A phenylalanine sits on a helix of the DUF3846 domain-containing protein from Bacillota, offering a broad, greasy ring to anything that docks there. It has an isoleucine next door, acidic residues on a nearby loop, and a strand further along the site whose backbone can pair with a partner's.

The target's sequence is: MKILICEPGKHPYEKDIEHTLENLQKIVGGYIQAIYPYDEQVAVICNEDGIFLDLEWNRVVEKYGPIKGTFFICGLDFDDFCDLTDEQIKRYKKRFWNPEMLIPTPDGMIQVVISE

The starting design, a 94-residue minibinder, is: QKKSNNPEVATWYMLVELMLKNLRRMAKNLLEDAKYSDDLEALRDRYRRIEIKYEKAKEEKQKHFGDETLEEIDDLFSEVEALMKEARRVLGLN

In silico complex, binder last:
């Protein structure tokens, strides 16, 4: 299963993994949570407990909000996870290319996209 | 080459709301799984993890908003509390 992995502070990268629950959980470091922020057949998979753990802030994801820790994007076929297409990998690599910094303030957290 | 976008600002309200929505989902999933599983101790372990997270959500709400009435957040807290109470009943916890 071809996926796109996004780690805190890093550029996203593609990886081909065996589609098992164990492998999905290893990537996010715990139980998985699926988010569907886009109008196409893809899922964002993150740690179900992430917001409650002492993990690094990663990115703000559309329609959901801030994610802590590593997440990945995969394809969606009915209710099962599948390969991303090469076109989807290209688009989401561009979308998540730049790391983000989330800075706590008294009024909330400020998102700053880090470009080099 | 400066690609500075300042997308939607995350707030403490959004973070507390996100915690509570995740807790609601976890509690609903626990109750659904309890209908089909006979591994009572595994279900009880899941409940205890929800309880810890619920306390963290309460701490974050108190830290950033104190005793301020936040109608939608308070409704979410009440919903999660009701689900947790039902989970304790179903799992034989007091």
């Amino acid at each position: 299963m071809k996926i796109l992995i996004c780690e805190p502070g890093k550029h996203p990268y593609e990886k081909d993994i065996e589609h098992t629950l164990e492998n999905l959980q290893k990537i996010v470091g715990g139980y998985i949570q699926a988010i569907y922020p886009y109008d196409e057949q893809v899922a964002v998979i993150c740690n179900e407990d992430g917001i409650f753990l002492d993990l690094e802030w990663n990115r703000v994801v559309e329609k959901y909000g801030p994610i802590k820790g590593t997440f990945f994007i995969c394809g969606l076929d009915f209710d099962d996870f599948c390969d991303l297409t090469d076109e989807q990998i290209k688009r989401y690599k561009k979308r998540f290319w730049n790391p983000e910094m989330l800075i706590p303030t008294p009024d909330g957290m400020i998102q700053v996209v880090i470009s080099e | 080459q400066k690609k500075s976008n300042n997308p939607e600002v995350a707030t403490w309200y959004m973070l507390v709301e996100l915690m509570l929505k995740n807790l609601r989902r976890m509690a609903k999933n626990l109750l659904e799984d309890a209908k089909y599983s006979d591994d009572l101790e595994a279900l009880r372990d899941r409940y205890r993890r929800i309880e810890i997270k619920y306390e963290k959500a309460k701490e974050e709400k108190q830290k950033h908003f104190g005793d301020e009435t936040l109608e939608e957040i308070d409704d979410l807290f009440s919903e999660v509390e009701a689900l947790m109470k039902e989970a304790r009943r179903v799992l034989g916890l007091n």

All the structures here are models, so read every effect on binding as a prediction drawn from them, with no measurement behind it.

At the start, the binder's first helix lays L15, L18, M19 and L23 over the target's I51, F52, Y64 and P66. A short binder strand pairs with the target's M109, and binder W12 settles beside it. From the second helix, K53 forms a salt bridge with the target's D49. Each mutant is built on the best design so far, the baseline, and compared with it.

What do A10→L and N22→T do together? Predicted binding is stronger. Position 10, on the binder's strand, keeps its backbone hydrogen bond to the target's M109, and the leucine now reaches V60, P66 and L102. On the first helix, position 22 trades hydrogen bonds to the target's Q33 and Y64 for contact with F52. Binder W12 also picks up the target's D107, including a backbone hydrogen bond. Extra hydrophobic burial is a plausible cause, though neither mutation can claim the credit alone. Both enter the baseline.

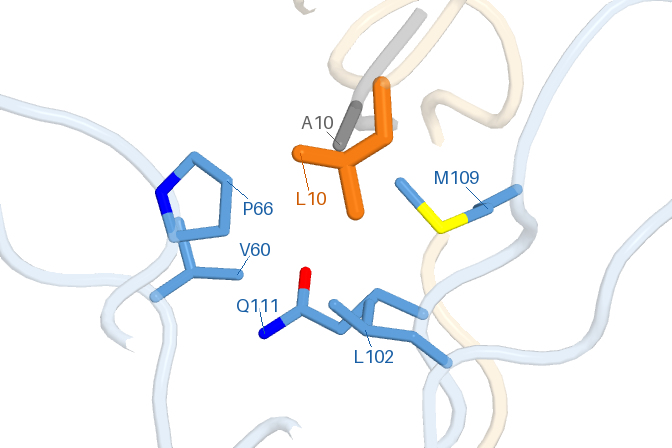
A10→L with the target's V60, P66, L102, M109 and Q111, showing the old side chain in gray, the new one in orange and target residues in blue. These views use one predicted model apiece and draw its polar contacts as dashes; some don't hold up in repeat predictions, and the text doesn't count them.

How about L18→F with K56→N? Predicted affinity decreases sharply, and the binder can no longer be placed reliably on the target. In the baseline, L18 nestles against the target's I51, Y64 and P66, while K56 only grazes F52. A rigid ring may not fit the leucine's space, but with two mutations and no trustworthy structure, that is a guess. Neither is kept.

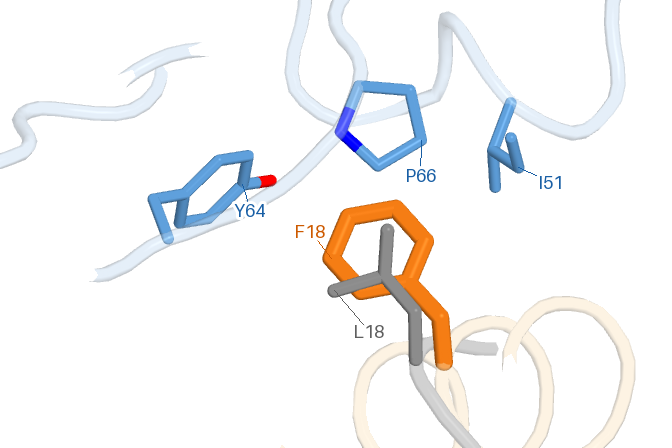
L18→F beside the target's I51, Y64 and P66.

What happens with Q1→A, at the binder's tip? The mutant ranks about the same. The glutamine only brushes the target's I114 and S115, and the alanine makes no lasting contact, so little seems to be at stake. Q1 stays.

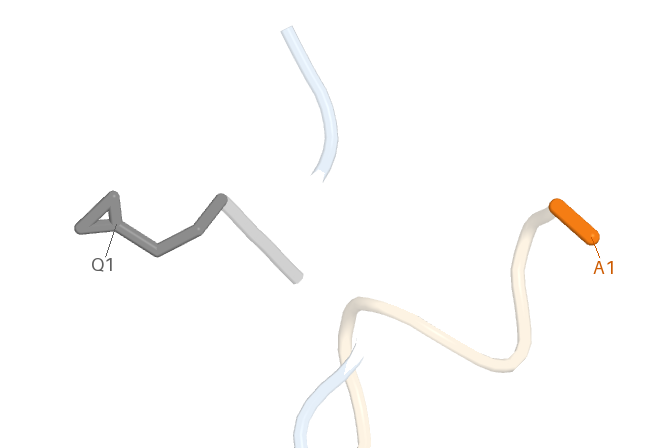
Q1→A, with the old binder overlaid on the new pose and no target residue near enough to draw.

Where does the pair T11→R and R25→Q lead? To a poorer predicted binder. On the strand, T11 lightly touches the target's D107 and G108, whereas the arginine leans on P104. On the first helix, R25 lies against the target's Q33 and hydrogen-bonds to it, and the shorter glutamine loses that hold. The binder also docks differently, which makes the loss hard to assign. Both mutations are dropped.

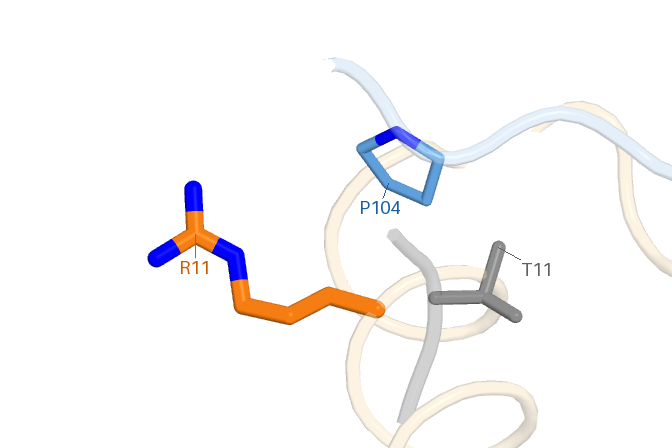
T11→R near the target's P104, with the old binder overlaid on the new pose.

And E8→G with K28→R? This mutant ranks higher. E8, in the loop before the binder's strand, has no persistent contact, but G8 makes a backbone hydrogen bond with the target's Q111, extending the pairing between the chains. Position 28, on the first helix, stays clear of the target as either lysine or arginine. The new bond is the visible difference, although the two mutations are not tested apart. Both carry forward.

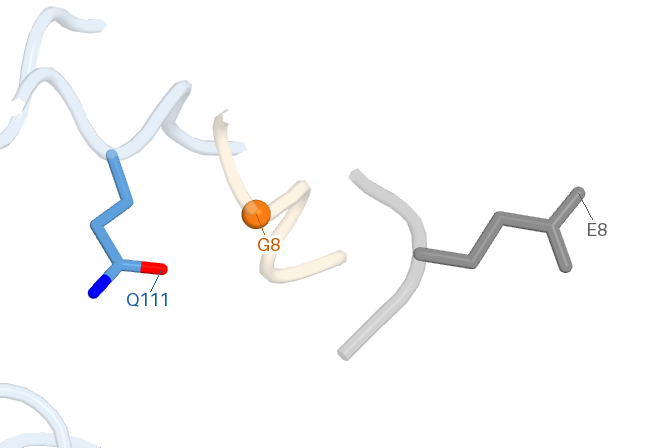
E8→G and the target's Q111, with the old binder overlaid on the new pose.

What does R25→D do on its own? Predicted binding is weaker. The arginine rests against the target's Q33, while the aspartate finds no stable partner, and binder L10 slips away from V60. Aspartate is short and brings a negative charge toward an already acidic surface. Since glutamine also loses the Q33 contact, length or positive charge may be what counts here. R25 remains.

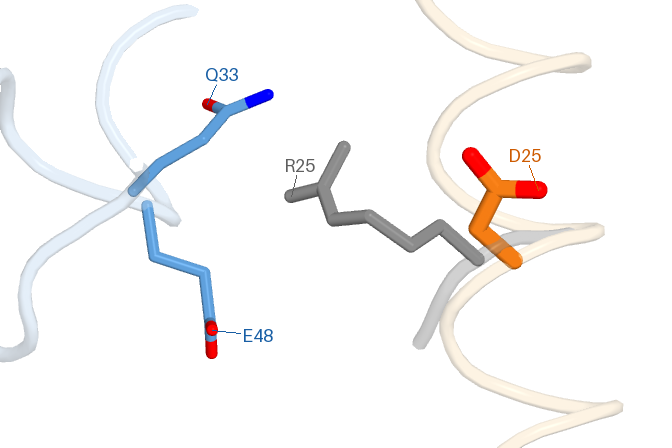
R25→D with the target's Q33 and E48.

How does L10→I compare, with the same atoms branched differently? Predicted affinity increases. Isoleucine keeps the backbone bond to the target's M109 and the contacts with V60, P66 and M109, but gives up L102. Elsewhere, binder L15 gains the target's W57. Side chains that branch close to the backbone tend to favor strands, so isoleucine may steady this segment while still covering the hydrophobic patch. I10 joins the baseline.

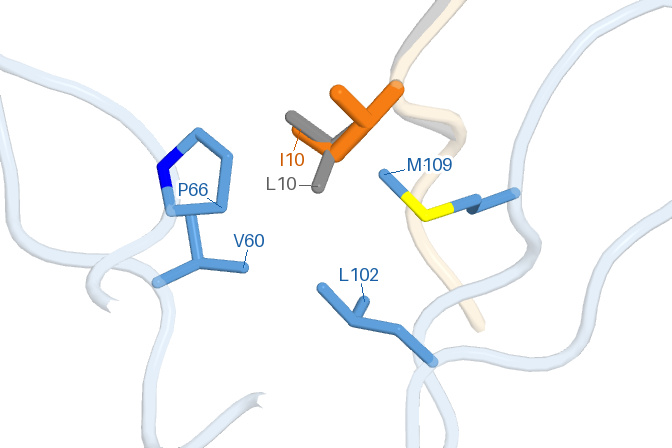
L10→I among the target's V60, P66, L102 and M109.

What comes of L18→Y? A large predicted loss. The tyrosine still meets the target's I51 and Y64, and even hydrogen-bonds to Y64, but it loses P66. Other contacts go too: binder I10 parts from the target's V60, R25 from Q33, and M26 from E48. The ring probably props the helix out of position, at a cost the new bond cannot repay. That reading also fits the earlier mutant carrying phenylalanine here. L18 stays.

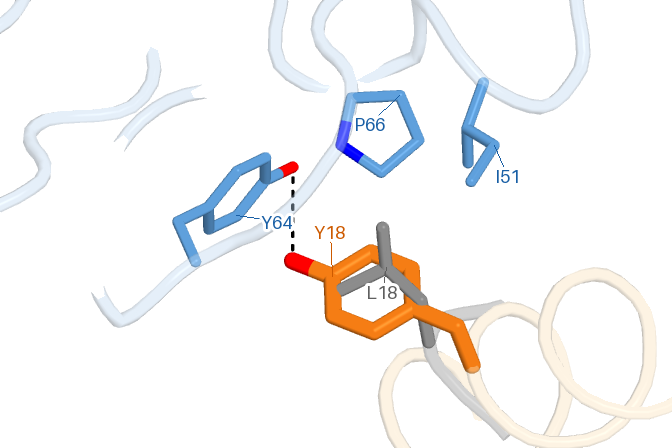
L18→Y beside the target's I51, Y64 and P66.

What if the second helix takes K53→G? The result is a better predicted binder. The lysine lies across the target's D49 and F52 and forms a salt bridge with D49, whereas glycine just skims F52. Another binder residue, R49, now takes over the bridge to the target's D49 and also contacts Y31. Glycine is usually costly in a helix, but clearing this spot may allow a better fit, with the charge pairing supplied from one turn away. G53 is adopted.

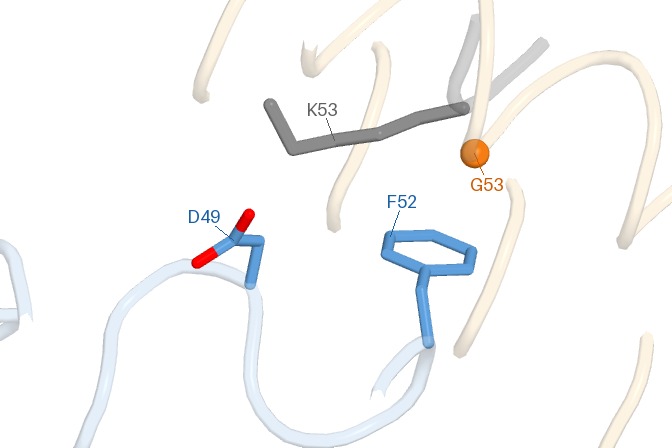
K53→G with the target's D49 and F52.

What follows from swapping one aromatic for another, W12→Y? Predicted binding is essentially unchanged. The tryptophan, at the start of the first helix, lies against the target's P104, D107, G108 and M109 and hydrogen-bonds to the backbone of T105, P106 and D107. Tyrosine retains the T105 bond and most of the packing, exchanging P104 for P106. Either ring seems able to serve this loop, and the baseline keeps W12.

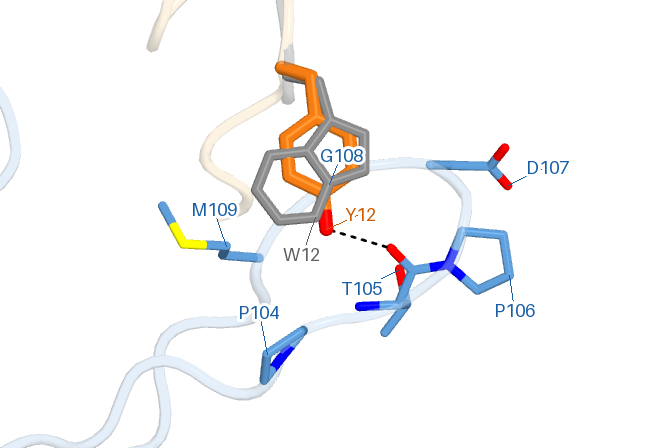
W12→Y against the target's P104, T105, P106, D107, G108 and M109.

How does V9→A fare? It ranks level with the baseline. Although position 9 is on the binder's strand, valine and alanine alike make only glancing contact with the target's M109, suggesting that this side chain adds little. V9 is retained.

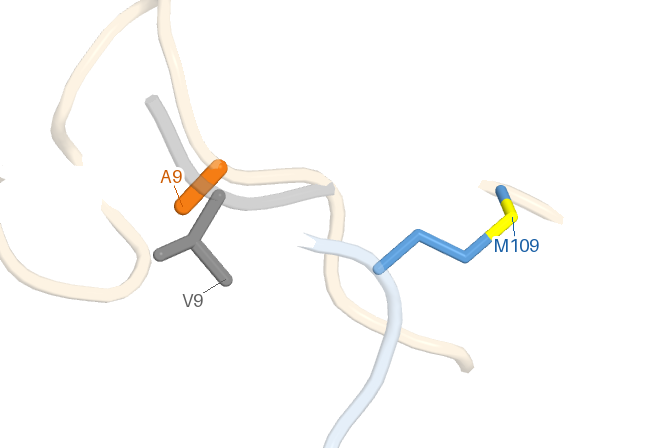
V9→A next to the target's M109.

What about K56→M, on the second helix? Predicted affinity holds steady. In the current baseline, the lysine rests on the target's F52 and hydrogen-bonds to its backbone. Methionine keeps the packing without the bond, and binder L15 gains contact with the target's M109. These changes may offset each other, or the bond may be worth little. K56 stays.

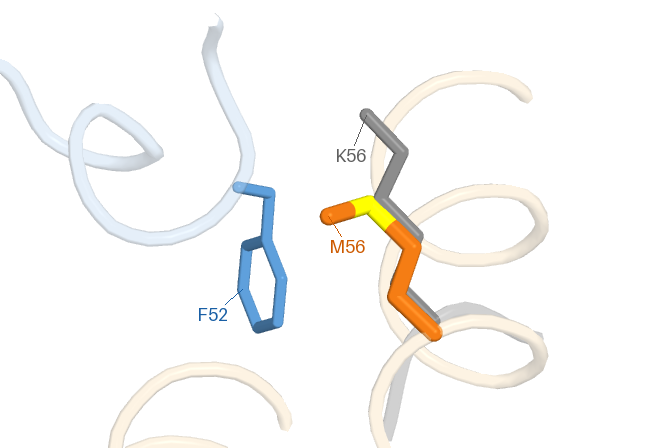
K56→M beside the target's F52.

What is the effect of G53→L? The mutant ranks lower. Leucine presses against the target's D49 and F52, where glycine hardly makes contact. Binder R49 sits more closely against the target's D49, while binder M26 loses it. With both lysine and leucine ranking below glycine, the likeliest reading is that bulk here interferes with how the neighbors settle. G53 is kept.

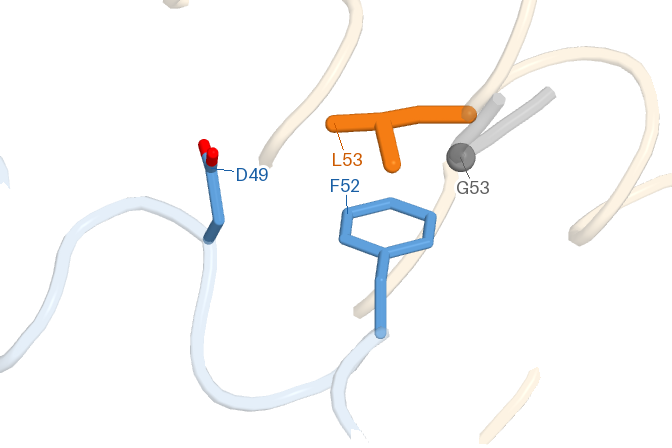
G53→L with the target's D49 and F52.

Back in the loop, what does G8→N change? Predicted binding stays much the same. Asparagine makes the same backbone hydrogen bond with the target's Q111, so the bond does not require glycine. Both residues tolerate unusual backbone angles, which may explain why they are interchangeable. G8 remains.

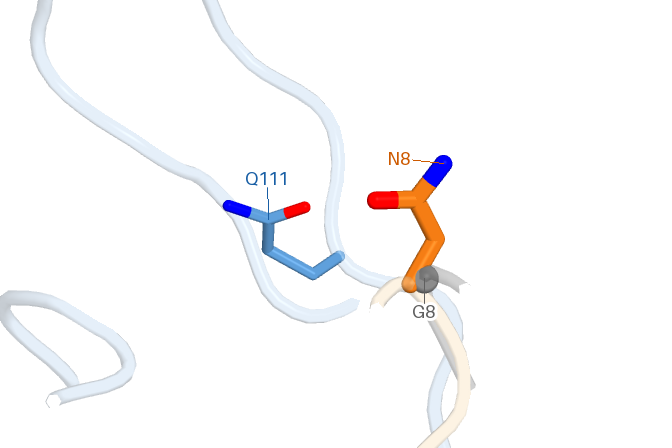
G8→N and the target's Q111.

How does the first helix respond to M26→D? With a decrease in predicted affinity. Methionine lies uncharged against the target's E48 and D49, and aspartate puts a negative charge close to both, so repulsion is the likely problem. Binder R49 gains a salt bridge with E48, but L18 loses the target's I51. The mutation is discarded.

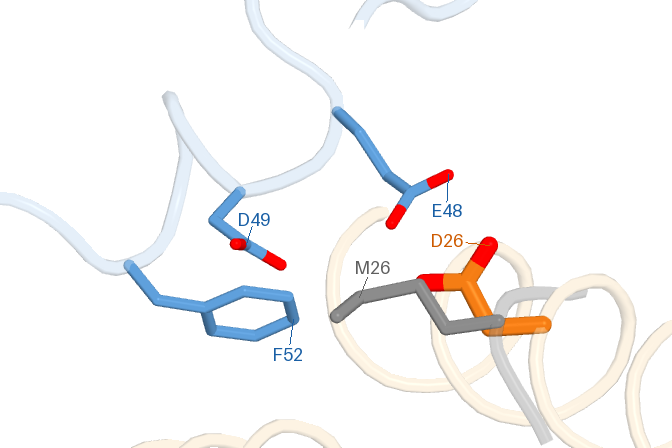
M26→D near the target's E48, D49 and F52.

And R49→K, which keeps the binder's positive charge? There is no clear predicted gain or loss. Arginine contacts the target's Y31 and bridges to D49, while lysine merely brushes D49. The contacts don't explain why losing so much costs so little, and they caution against crediting that bridge for the gain with G53. R49 stays.

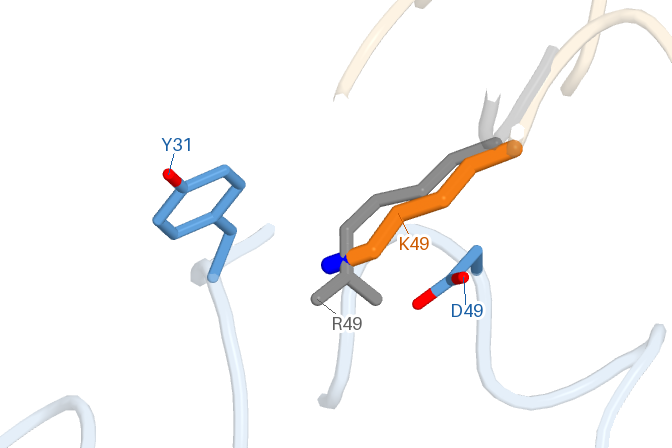
Binder R49→K with the target's Y31 and D49.

The best design overall carries E8→G, A10→I, N22→T, K28→R and K53→G. It ranks far higher than the start, and its interface is modeled with confidence.

Its sequence is: QKKSNNPGVITWYMLVELMLKTLRRMARNLLEDAKYSDDLEALRDRYRRIEIGYEKAKEEKQKHFGDETLEEIDDLFSEVEALMKEARRVLGLN

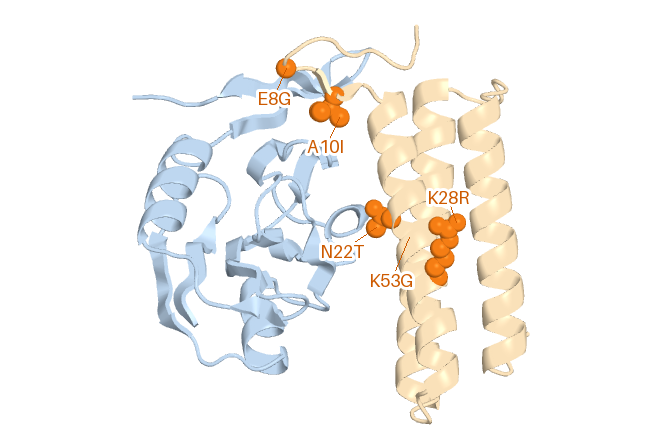
The final complex, with the target in pale blue, the binder in pale orange and side chains that differ from the start as orange spheres.

So what does this target want? The predictions favor a hydrophobic helix face over its I51 and F52, supplied here by binder L15, L18, M19, T22 and L23. Position 18 is the most sensitive one tested: keep leucine against the target's I51, Y64 and P66, and avoid aromatic rings.

Along the target's strand, the models favor backbone pairing with M109 and Q111. That goes with glycine or asparagine at binder position 8 and a branched hydrophobic residue at 10, preferably isoleucine, to cover the target's V60 and P66. At binder position 12, tryptophan or tyrosine suits the target's stretch from P104 to M109.

Near the target's acidic E48 and D49, the predictions favor keeping binder R25 and M26 and avoiding aspartate at either position. On the second helix, R46 and R49 meet the target's Y31 and K56 rests on F52, though lysine at 49 or methionine at 56 does about as well. Position 53 is best left as glycine, since both larger side chains tried there add contacts yet give weaker predicted binding.